Interviewer: The target is a phage protein, with this sequence: MTNLYDETVEILEIHDKTIADIEYIGSSETKINTNKALELMKKTNYHSGYGGQEIADNLMIKGNGFIMTRGEYDGSEWWDYMQTDPSLPQVERDVKSFKTNRGWDSLEGINGLEDTKND

The starting antibody Fv, numbered sequentially along each chain, is: VH: QVQLQQSGPRLVRPSQTLSLTCAISGDSVSAEYTSWSWIRQSPSRGLEWLGYTFYHIIWYDDYAVSVKSRITVNPDTSRNQFTLQLNSVTPEDTALYYCARKKTEDLGGGGVFNYWGQGTLVTVSS VL: QSALTQPASVSGSPGQSITISCTGTSSDIGDYDYVSWYQQHPDKAPKVLLYEVSKRASGVSSRFSGSKSGNTASLTISGLQAEDQADYHCSSINDEKELVFGGGTKLTVL

Folding the sequences together gives this model.
Amino acid sequence: MTNLYDETVEILEIHDKTIADIEYIGSSETKINTNKALELMKKTNYHSGYGGQEIADNLMIKGNGFIMTRGEYDGSEWWDYMQTDPSLPQVERDVKSFKTNRGWDSLEGINGLEDTKND
Amino acid sequence: QVQLQQSGPRLVRPSQTLSLTCAISGDSVSAEYTSWSWIRQSPSRGLEWLGYTFYHIIWYDDYAVSVKSRITVNPDTSRNQFTLQLNSVTPEDTALYYCARKKTEDLGGGGVFNYWGQGTLVTVSS
Amino acid sequence: QSALTQPASVSGSPGQSITISCTGTSSDIGDYDYVSWYQQHPDKAPKVLLYEVSKRASGVSSRFSGSKSGNTASLTISGLQAEDQADYHCSSINDEKELVFGGGTKLTVL
Repeated sequence: MTNLYDETVEILEIHDKTIADIEYIGSSETKINTNKALELMKKTNYHSGYGGQEIADNLMIKGNGFIMTRGEYDGSEWWDYMQTDPSLPQVERDVKSFKTNRGWDSLEGINGLEDTKND
Repeated sequence: QVQLQQSGPRLVRPSQTLSLTCAISGDSVSAEYTSWSWIRQSPSRGLEWLGYTFYHIIWYDDYAVSVKSRITVNPDTSRNQFTLQLNSVTPEDTALYYCARKKTEDLGGGGVFNYWGQGTLVTVSS
Repeated sequence: QSALTQPASVSGSPGQSITISCTGTSSDIGDYDYVSWYQQHPDKAPKVLLYEVSKRASGVSSRFSGSKSGNTASLTISGLQAEDQADYHCSSINDEKELVFGGGTKLTVL
């Protein structure tokens, strides 16, 4: 049995975030008061494993530098986490391809750009 | 060619903790879309699912109601294994214990255990 | 006590077809398509045959087929062979999201 609030706290902590970093809870169609949503999440227990997705499939959390969305595969479900404020290079590079025949390669590996640093 | 190799004691005294280990080769315990379960078998109860764990950013688990107060399933990524701990055992916990991998390739979640360990017969007795 | 009811034993002769039943409730079987079937030879771990009622696992002979009607799922083995002599277990996922098994059926090939 998974508690949605405890799951959310654990996901945030792994990414050096806290509940205080949350700015939005809801969906693309529905905004919920953050404190009310957090209290409802504390009361929400669900089965993360087999038998179909129980948590609303479009539930999302947005905060300072991140977005969390519901992931699902074959009846298992979870929070996905995406950083939204990465430090990005300002200088454009030419690339020849997005595709590799080798599998599991980076944009830099495919195009011979691996001497690039992301400082 | 995924293989699951079990280890652990075969005799446990009542009130003690039963601990079993399932070592994985050919796959990762933290593999996406994969869950790791413990299942036991006894003449009186047949096959009985006990619990699972799976990884997606964090570890998720769930346990059968009959044992949820006494059971923990623990992944260990550094050793590529997962363990069963069953506390406060009684003679009714005597069974053949299996670890198993659930395949999640199809939508629908049909409970497919496609790789099993060799089994460990655990006797709970004084 | 098994959550799903199977006959304790069934028998058949080589070349015949046999059917093993697995009965639960609407919350175990009737409302869902999570039924799986496992074959277990003596001293071996179970091996999956079917999942989602009727889908065959990789490498499983088309002699094994599955169906469901109401709260009862069925495994049918056609062209019975000596190596089919084994225990057969059904499983499902119930409303409580628990994996549940039948009591098992011993198939004897005469």

Designer: All the structures and outcomes here are computed predictions, plausible but not verified by measurement.

Interviewer: Suppose the first trial introduces heavy-chain Y52R/Y60R. Does the antibody become a poorer binder?

Designer: Yes, it is predicted to be poorer. Heavy-chain Tyr52 hydrogen-bonds to the target's Gly49 backbone and rests against its Tyr50. Heavy-chain Tyr60 lies against target Trp78 and hydrogen-bonds to Glu7 and the Trp79 backbone. The arginine variant has no reliable modelled pose, but losing those rings plausibly costs the fit.

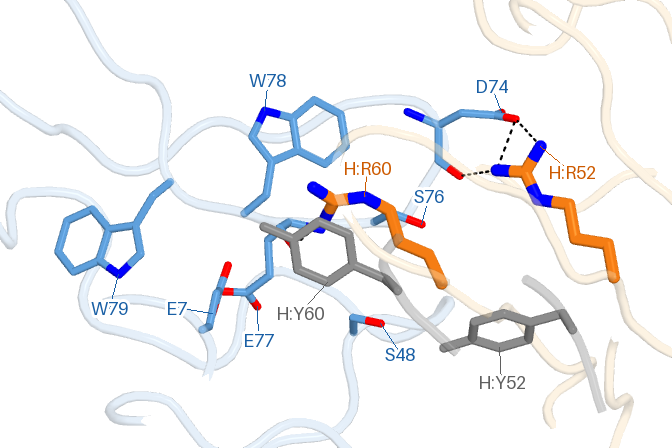
Heavy-chain Y52R/Y60R, with old side chains gray, new ones orange and target residues blue, including Glu7, Ser48 and Trp78. Here and below, any dashes link polar atoms that lie close in one sampled model; the text counts only contacts that most of the models share.

Interviewer: With heavy-chain I58Y/light-chain K97T, does the binder become less sticky?

Designer: Yes, far less sticky, by prediction. Heavy-chain Ile58 nestles against the target's helical Glu7, Glu10, Ile11 and Ile14, while light-chain Lys97 touches target His47 and Glu54. The new contacts are uncertain. Tyrosine may be too bulky, or threonine too short.

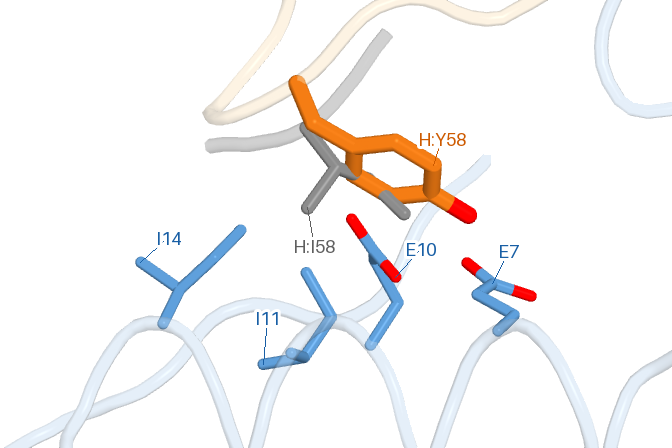
Heavy-chain I58Y beside target Glu7, Glu10, Ile11 and Ile14.

Interviewer: Should I worry that heavy-chain K103R/light-chain L99K might wreck binding?

Designer: No, the pair is expected to enhance it, and this becomes the current lead. Light-chain Lys99 leans on target Tyr50 as leucine does, and heavy-chain residue 103 only grazes target Asp74 either way. Elsewhere, heavy-chain Tyr52 and Lys102 gain hydrogen bonds to target Ser48 and Ser76 respectively, though some packing is lost. The benefit may be indirect, and neither mutation can take sole credit.

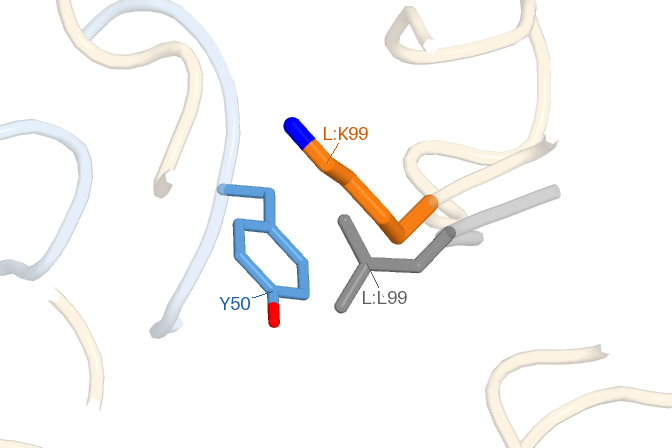
Light-chain L99K beside target Tyr50.

Interviewer: Suppose light-chain K97I is added. Is the result a poorer binder?

Designer: Yes, the prediction is poorer. Isoleucine keeps contact with target His47 but trades Glu54 for Tyr50. Lysine's positive charge probably suits a spot beside that acidic glutamate better.

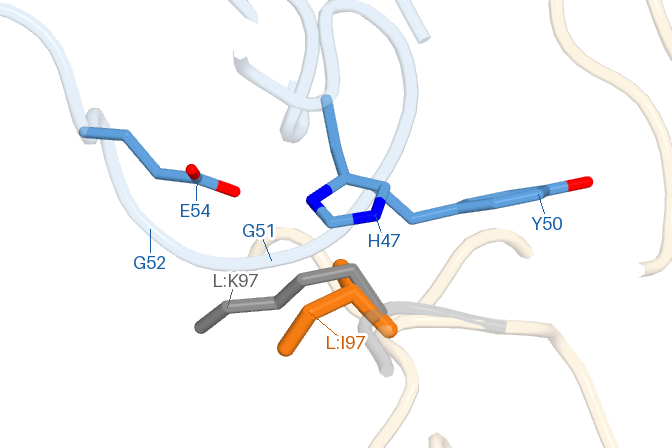
Light-chain K97I near target His47, Tyr50 and Glu54.

Interviewer: Does the heavy-chain E105W/D106N variant lose stickiness?

Designer: Yes, the computed loss is large. Heavy-chain Glu105 hardly reaches target Tyr73, and heavy-chain Asp106 sits against target Asp74 despite their like charges. Asparagine should relieve that repulsion, but tryptophan's bulk may disturb the loop. With no dependable pose, the cause stays open.

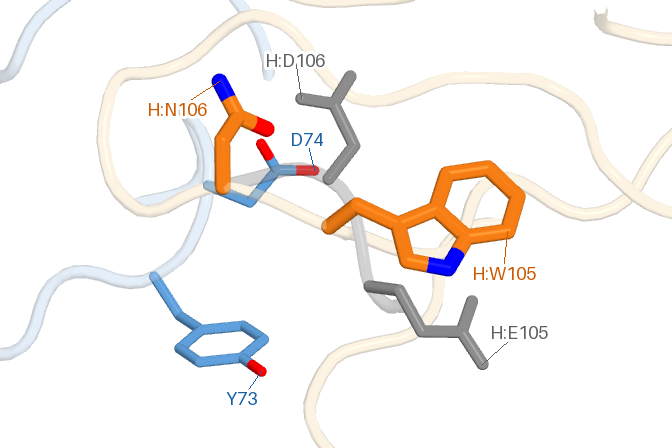
Heavy-chain E105W/D106N with target Tyr73 and Asp74.

Interviewer: I'm worried heavy-chain Y52R/light-chain Y34I might wreck binding. Should I be?

Designer: Yes, binding is predicted to worsen greatly. In the current lead, both tyrosines hold one target loop: heavy-chain Tyr52 hydrogen-bonds to its Ser48 and Gly49, while light-chain Tyr34 covers its Gly51 and bonds to its Gly52 backbone. The replacements cannot be placed reliably, but neither offers a flat ring tipped with a hydroxyl.

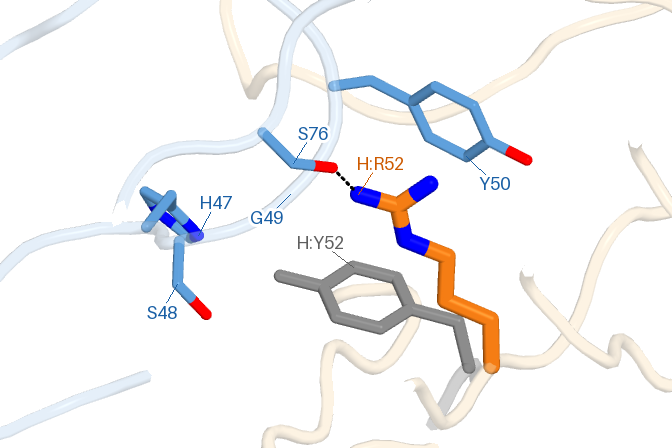
Heavy-chain Y52R near target Ser48, Gly49 and Tyr50.

Interviewer: If heavy-chain Y60R/G110S is present, is this a poorer binder?

Designer: Yes, a much poorer one in the predictions. Heavy-chain Tyr60 fits against target Thr2, Glu7 and Trp78, whereas heavy-chain Gly110 only brushes target Tyr50 and Asp74. Arginine could in principle pair with Glu7, but no trustworthy pose supports that. The lost ring, a less flexible loop or both may be responsible.

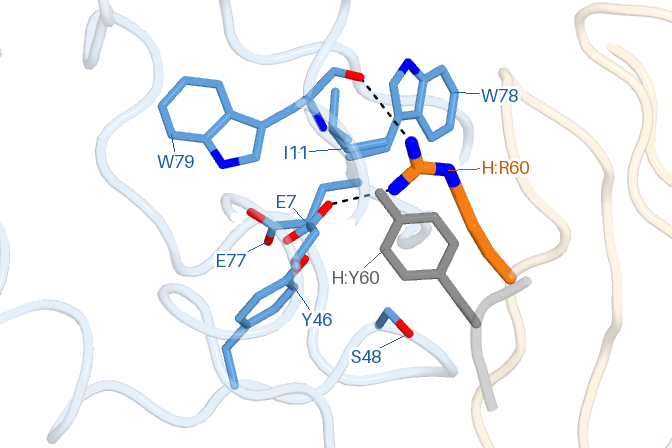
Heavy-chain Y60R near target Glu7, Trp78 and Trp79.

Interviewer: With heavy-chain Y52R/G109H, is the antibody less sticky?

Designer: Yes, its modelled binding is far weaker. Besides removing the ring at heavy-chain 52, this alters heavy-chain Gly109, whose backbone hydrogen-bonds to target Gly51 and Asp74. The resulting geometry is unclear, though such a close approach may leave little room for histidine.

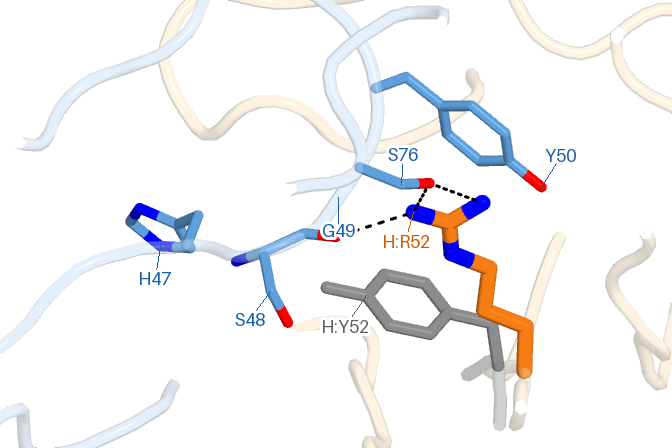
Heavy-chain Y52R with target His47 through Tyr50 and Ser76.

Interviewer: Is there reason to fear that heavy-chain S37T/I57M harms binding?

Designer: No, predicted binding improves, and both mutations join the current lead. Heavy-chain Met57 keeps isoleucine's contacts with target Ile11 and Asp80 and exchanges Ile14 for Tyr81. A longer, flexible side chain may reach that ring more easily. Heavy-chain residue 37 scarcely meets target Tyr50 before or after, but threonine could still contribute.

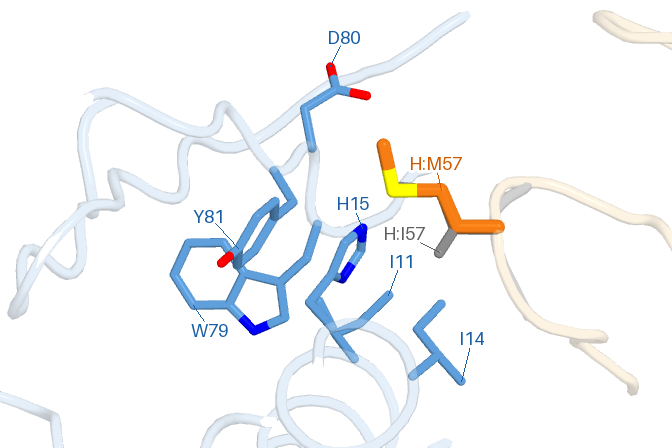
Heavy-chain I57M among target Ile11, Ile14, Asp80 and Tyr81.

Interviewer: Suppose it carries heavy-chain H56Y/I58Q. Does it bind more poorly?

Designer: Yes, far more poorly, as computed. Heavy-chain His56 hydrogen-bonds to target Trp78 and Asp80, and heavy-chain Ile58 meets the target's hydrophobic Ile11 and Ile14. Neither new side chain is placed with confidence. Tyrosine may miss histidine's bonding geometry, and glutamine may be too polar for that patch.

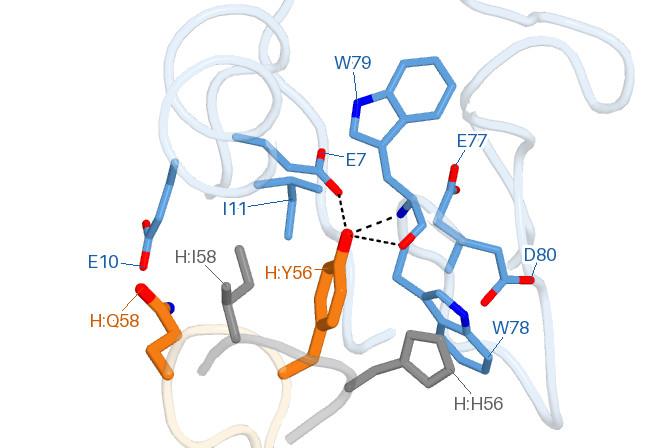
Heavy-chain H56Y/I58Q near target Glu10, Ile11, Trp78 and Asp80.

Interviewer: Does heavy-chain Y52R/K102L make the binder less sticky?

Designer: Yes, it is expected to be much less sticky. Heavy-chain Lys102 hydrogen-bonds to target Ser76 and the backbones of Gly49 and Asp74, which leucine's side chain cannot do. The pose is again uncertain. Y52R keeps appearing in weaker variants, but always with a partner, so its own cost is unknown.

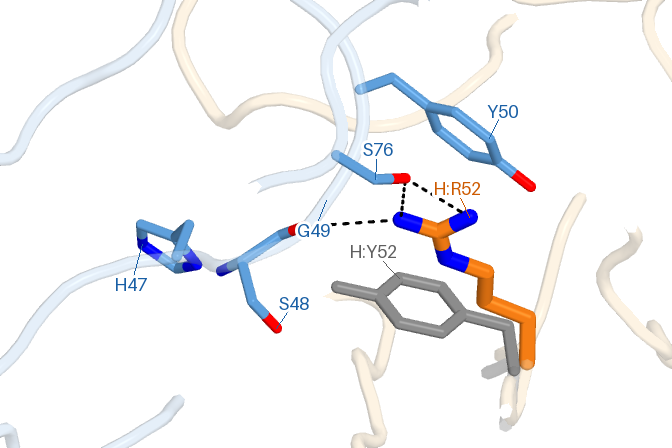
Heavy-chain Y52R alongside target Ser48, Gly49, Tyr50 and Ser76.

Interviewer: Should I worry about binding with heavy-chain M57V/T104M?

Designer: Yes, it is predicted to worsen sharply. Heavy-chain Val57 touches target Ile11 and Ile14 but no longer Asp80 or Tyr81. Heavy-chain Met104 presses against target Tyr73, Asp74 and Ser76 but loses the backbone hydrogen bond to Tyr73. Heavy-chain Tyr52, Tyr60 and Lys102 also lose hydrogen bonds, suggesting a wider disturbance that the new packing cannot repay.

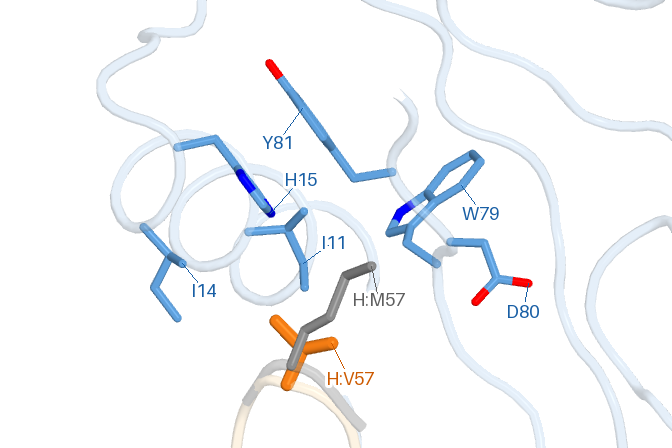
Heavy-chain M57V with target Ile11, Ile14, Asp80 and Tyr81.

Interviewer: Suppose the next trial makes heavy-chain R103S. Is that a poorer binder?

Designer: No, it is predicted to be a far better one, and becomes the current lead. Both residues only skim target Asp74, so direct contact does not explain it. Nearby, heavy-chain Asp106 gains packing and a backbone hydrogen bond with target Tyr73, while heavy-chain Lys102 and Leu107 give up some contacts. A small residue may let this loop, CDR-H3, settle more favorably.

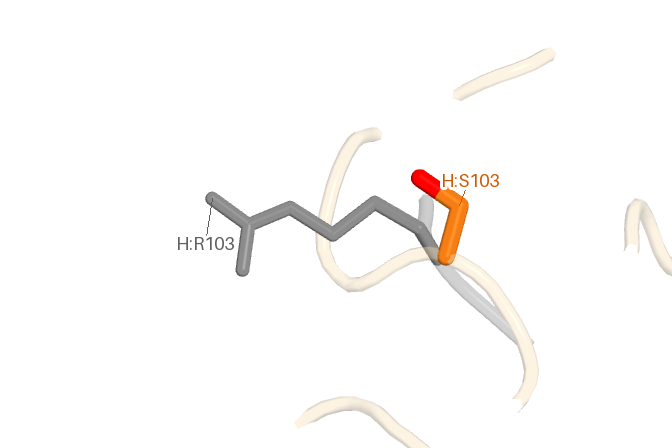
Heavy-chain R103S, with no target residue close enough to draw.

Interviewer: With heavy-chain G108L/G109R, does stickiness drop?

Designer: Yes, steeply, according to the prediction. The backbone bonds from heavy-chain 108 to target Asp74 and from 109 to target Gly51 survive, and the arginine even forms a salt bridge with target Glu72. However, heavy-chain 109 loses its backbone bond to Asp74, heavy-chain Lys102 its salt bridge to that residue, and heavy-chain Asp106 its hold on target Tyr73. The glycines probably permit a loop shape worth more than the added charge pair.

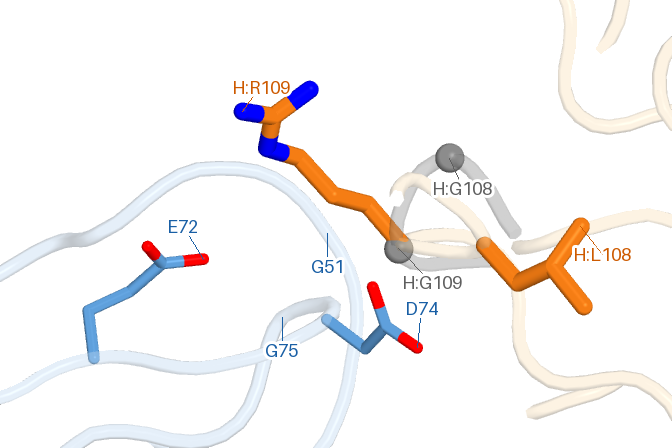
Heavy-chain G108L/G109R with target Gly51, Glu72, Asp74 and Gly75.

Interviewer: Which design ranks best overall?

Designer: The one with heavy-chain S37T/I57M/K103S and light-chain L99K, predicted to bind far better than the start. Its sequence is: VH: QVQLQQSGPRLVRPSQTLSLTCAISGDSVSAEYTSWTWIRQSPSRGLEWLGYTFYHMIWYDDYAVSVKSRITVNPDTSRNQFTLQLNSVTPEDTALYYCARKSTEDLGGGGVFNYWGQGTLVTVSS VL: QSALTQPASVSGSPGQSITISCTGTSSDIGDYDYVSWYQQHPDKAPKVLLYEVSKRASGVSSRFSGSKSGNTASLTISGLQAEDQADYHCSSINDEKEKVFGGGTKLTVL

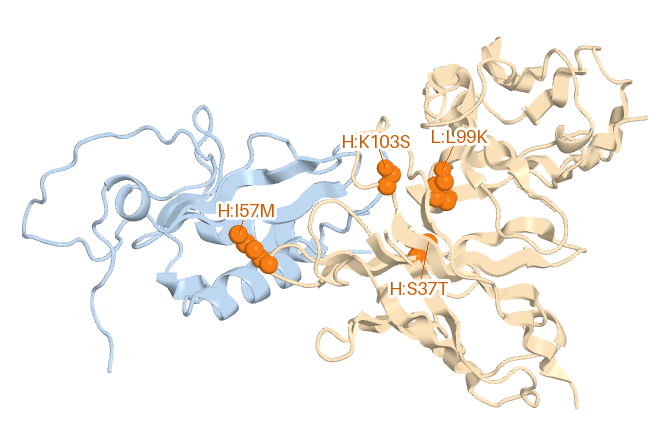
The whole final complex, with the target pale blue, the binder pale orange and side chains that differ from the start as orange spheres.

Interviewer: What does this target want from a binder?

Designer: The predictions favor rings that both pack and hydrogen-bond: heavy-chain Tyr52 and light-chain Tyr34 on the target's Ser48 to Gly52 loop, and heavy-chain His56 and Tyr60 around its Trp78. They favor hydrophobic side chains near the target helix, with isoleucine at heavy-chain 58 and methionine at 57. Lysine suits light-chain 97 and heavy-chain 102, beside target Glu54 and Asp74 respectively.

In CDR-H3, they favor serine at heavy-chain 103 and retaining glycines at 108 to 110, in a loop whose backbone bonds to target Gly51, Tyr73 and Asp74. They argue against crowding that loop, swapping the interface tyrosines for arginine, or making those lysines hydrophobic. Most of these preferences rest on paired mutations, so the clearest evidence is at heavy-chain 103 and light-chain 97, each changed alone.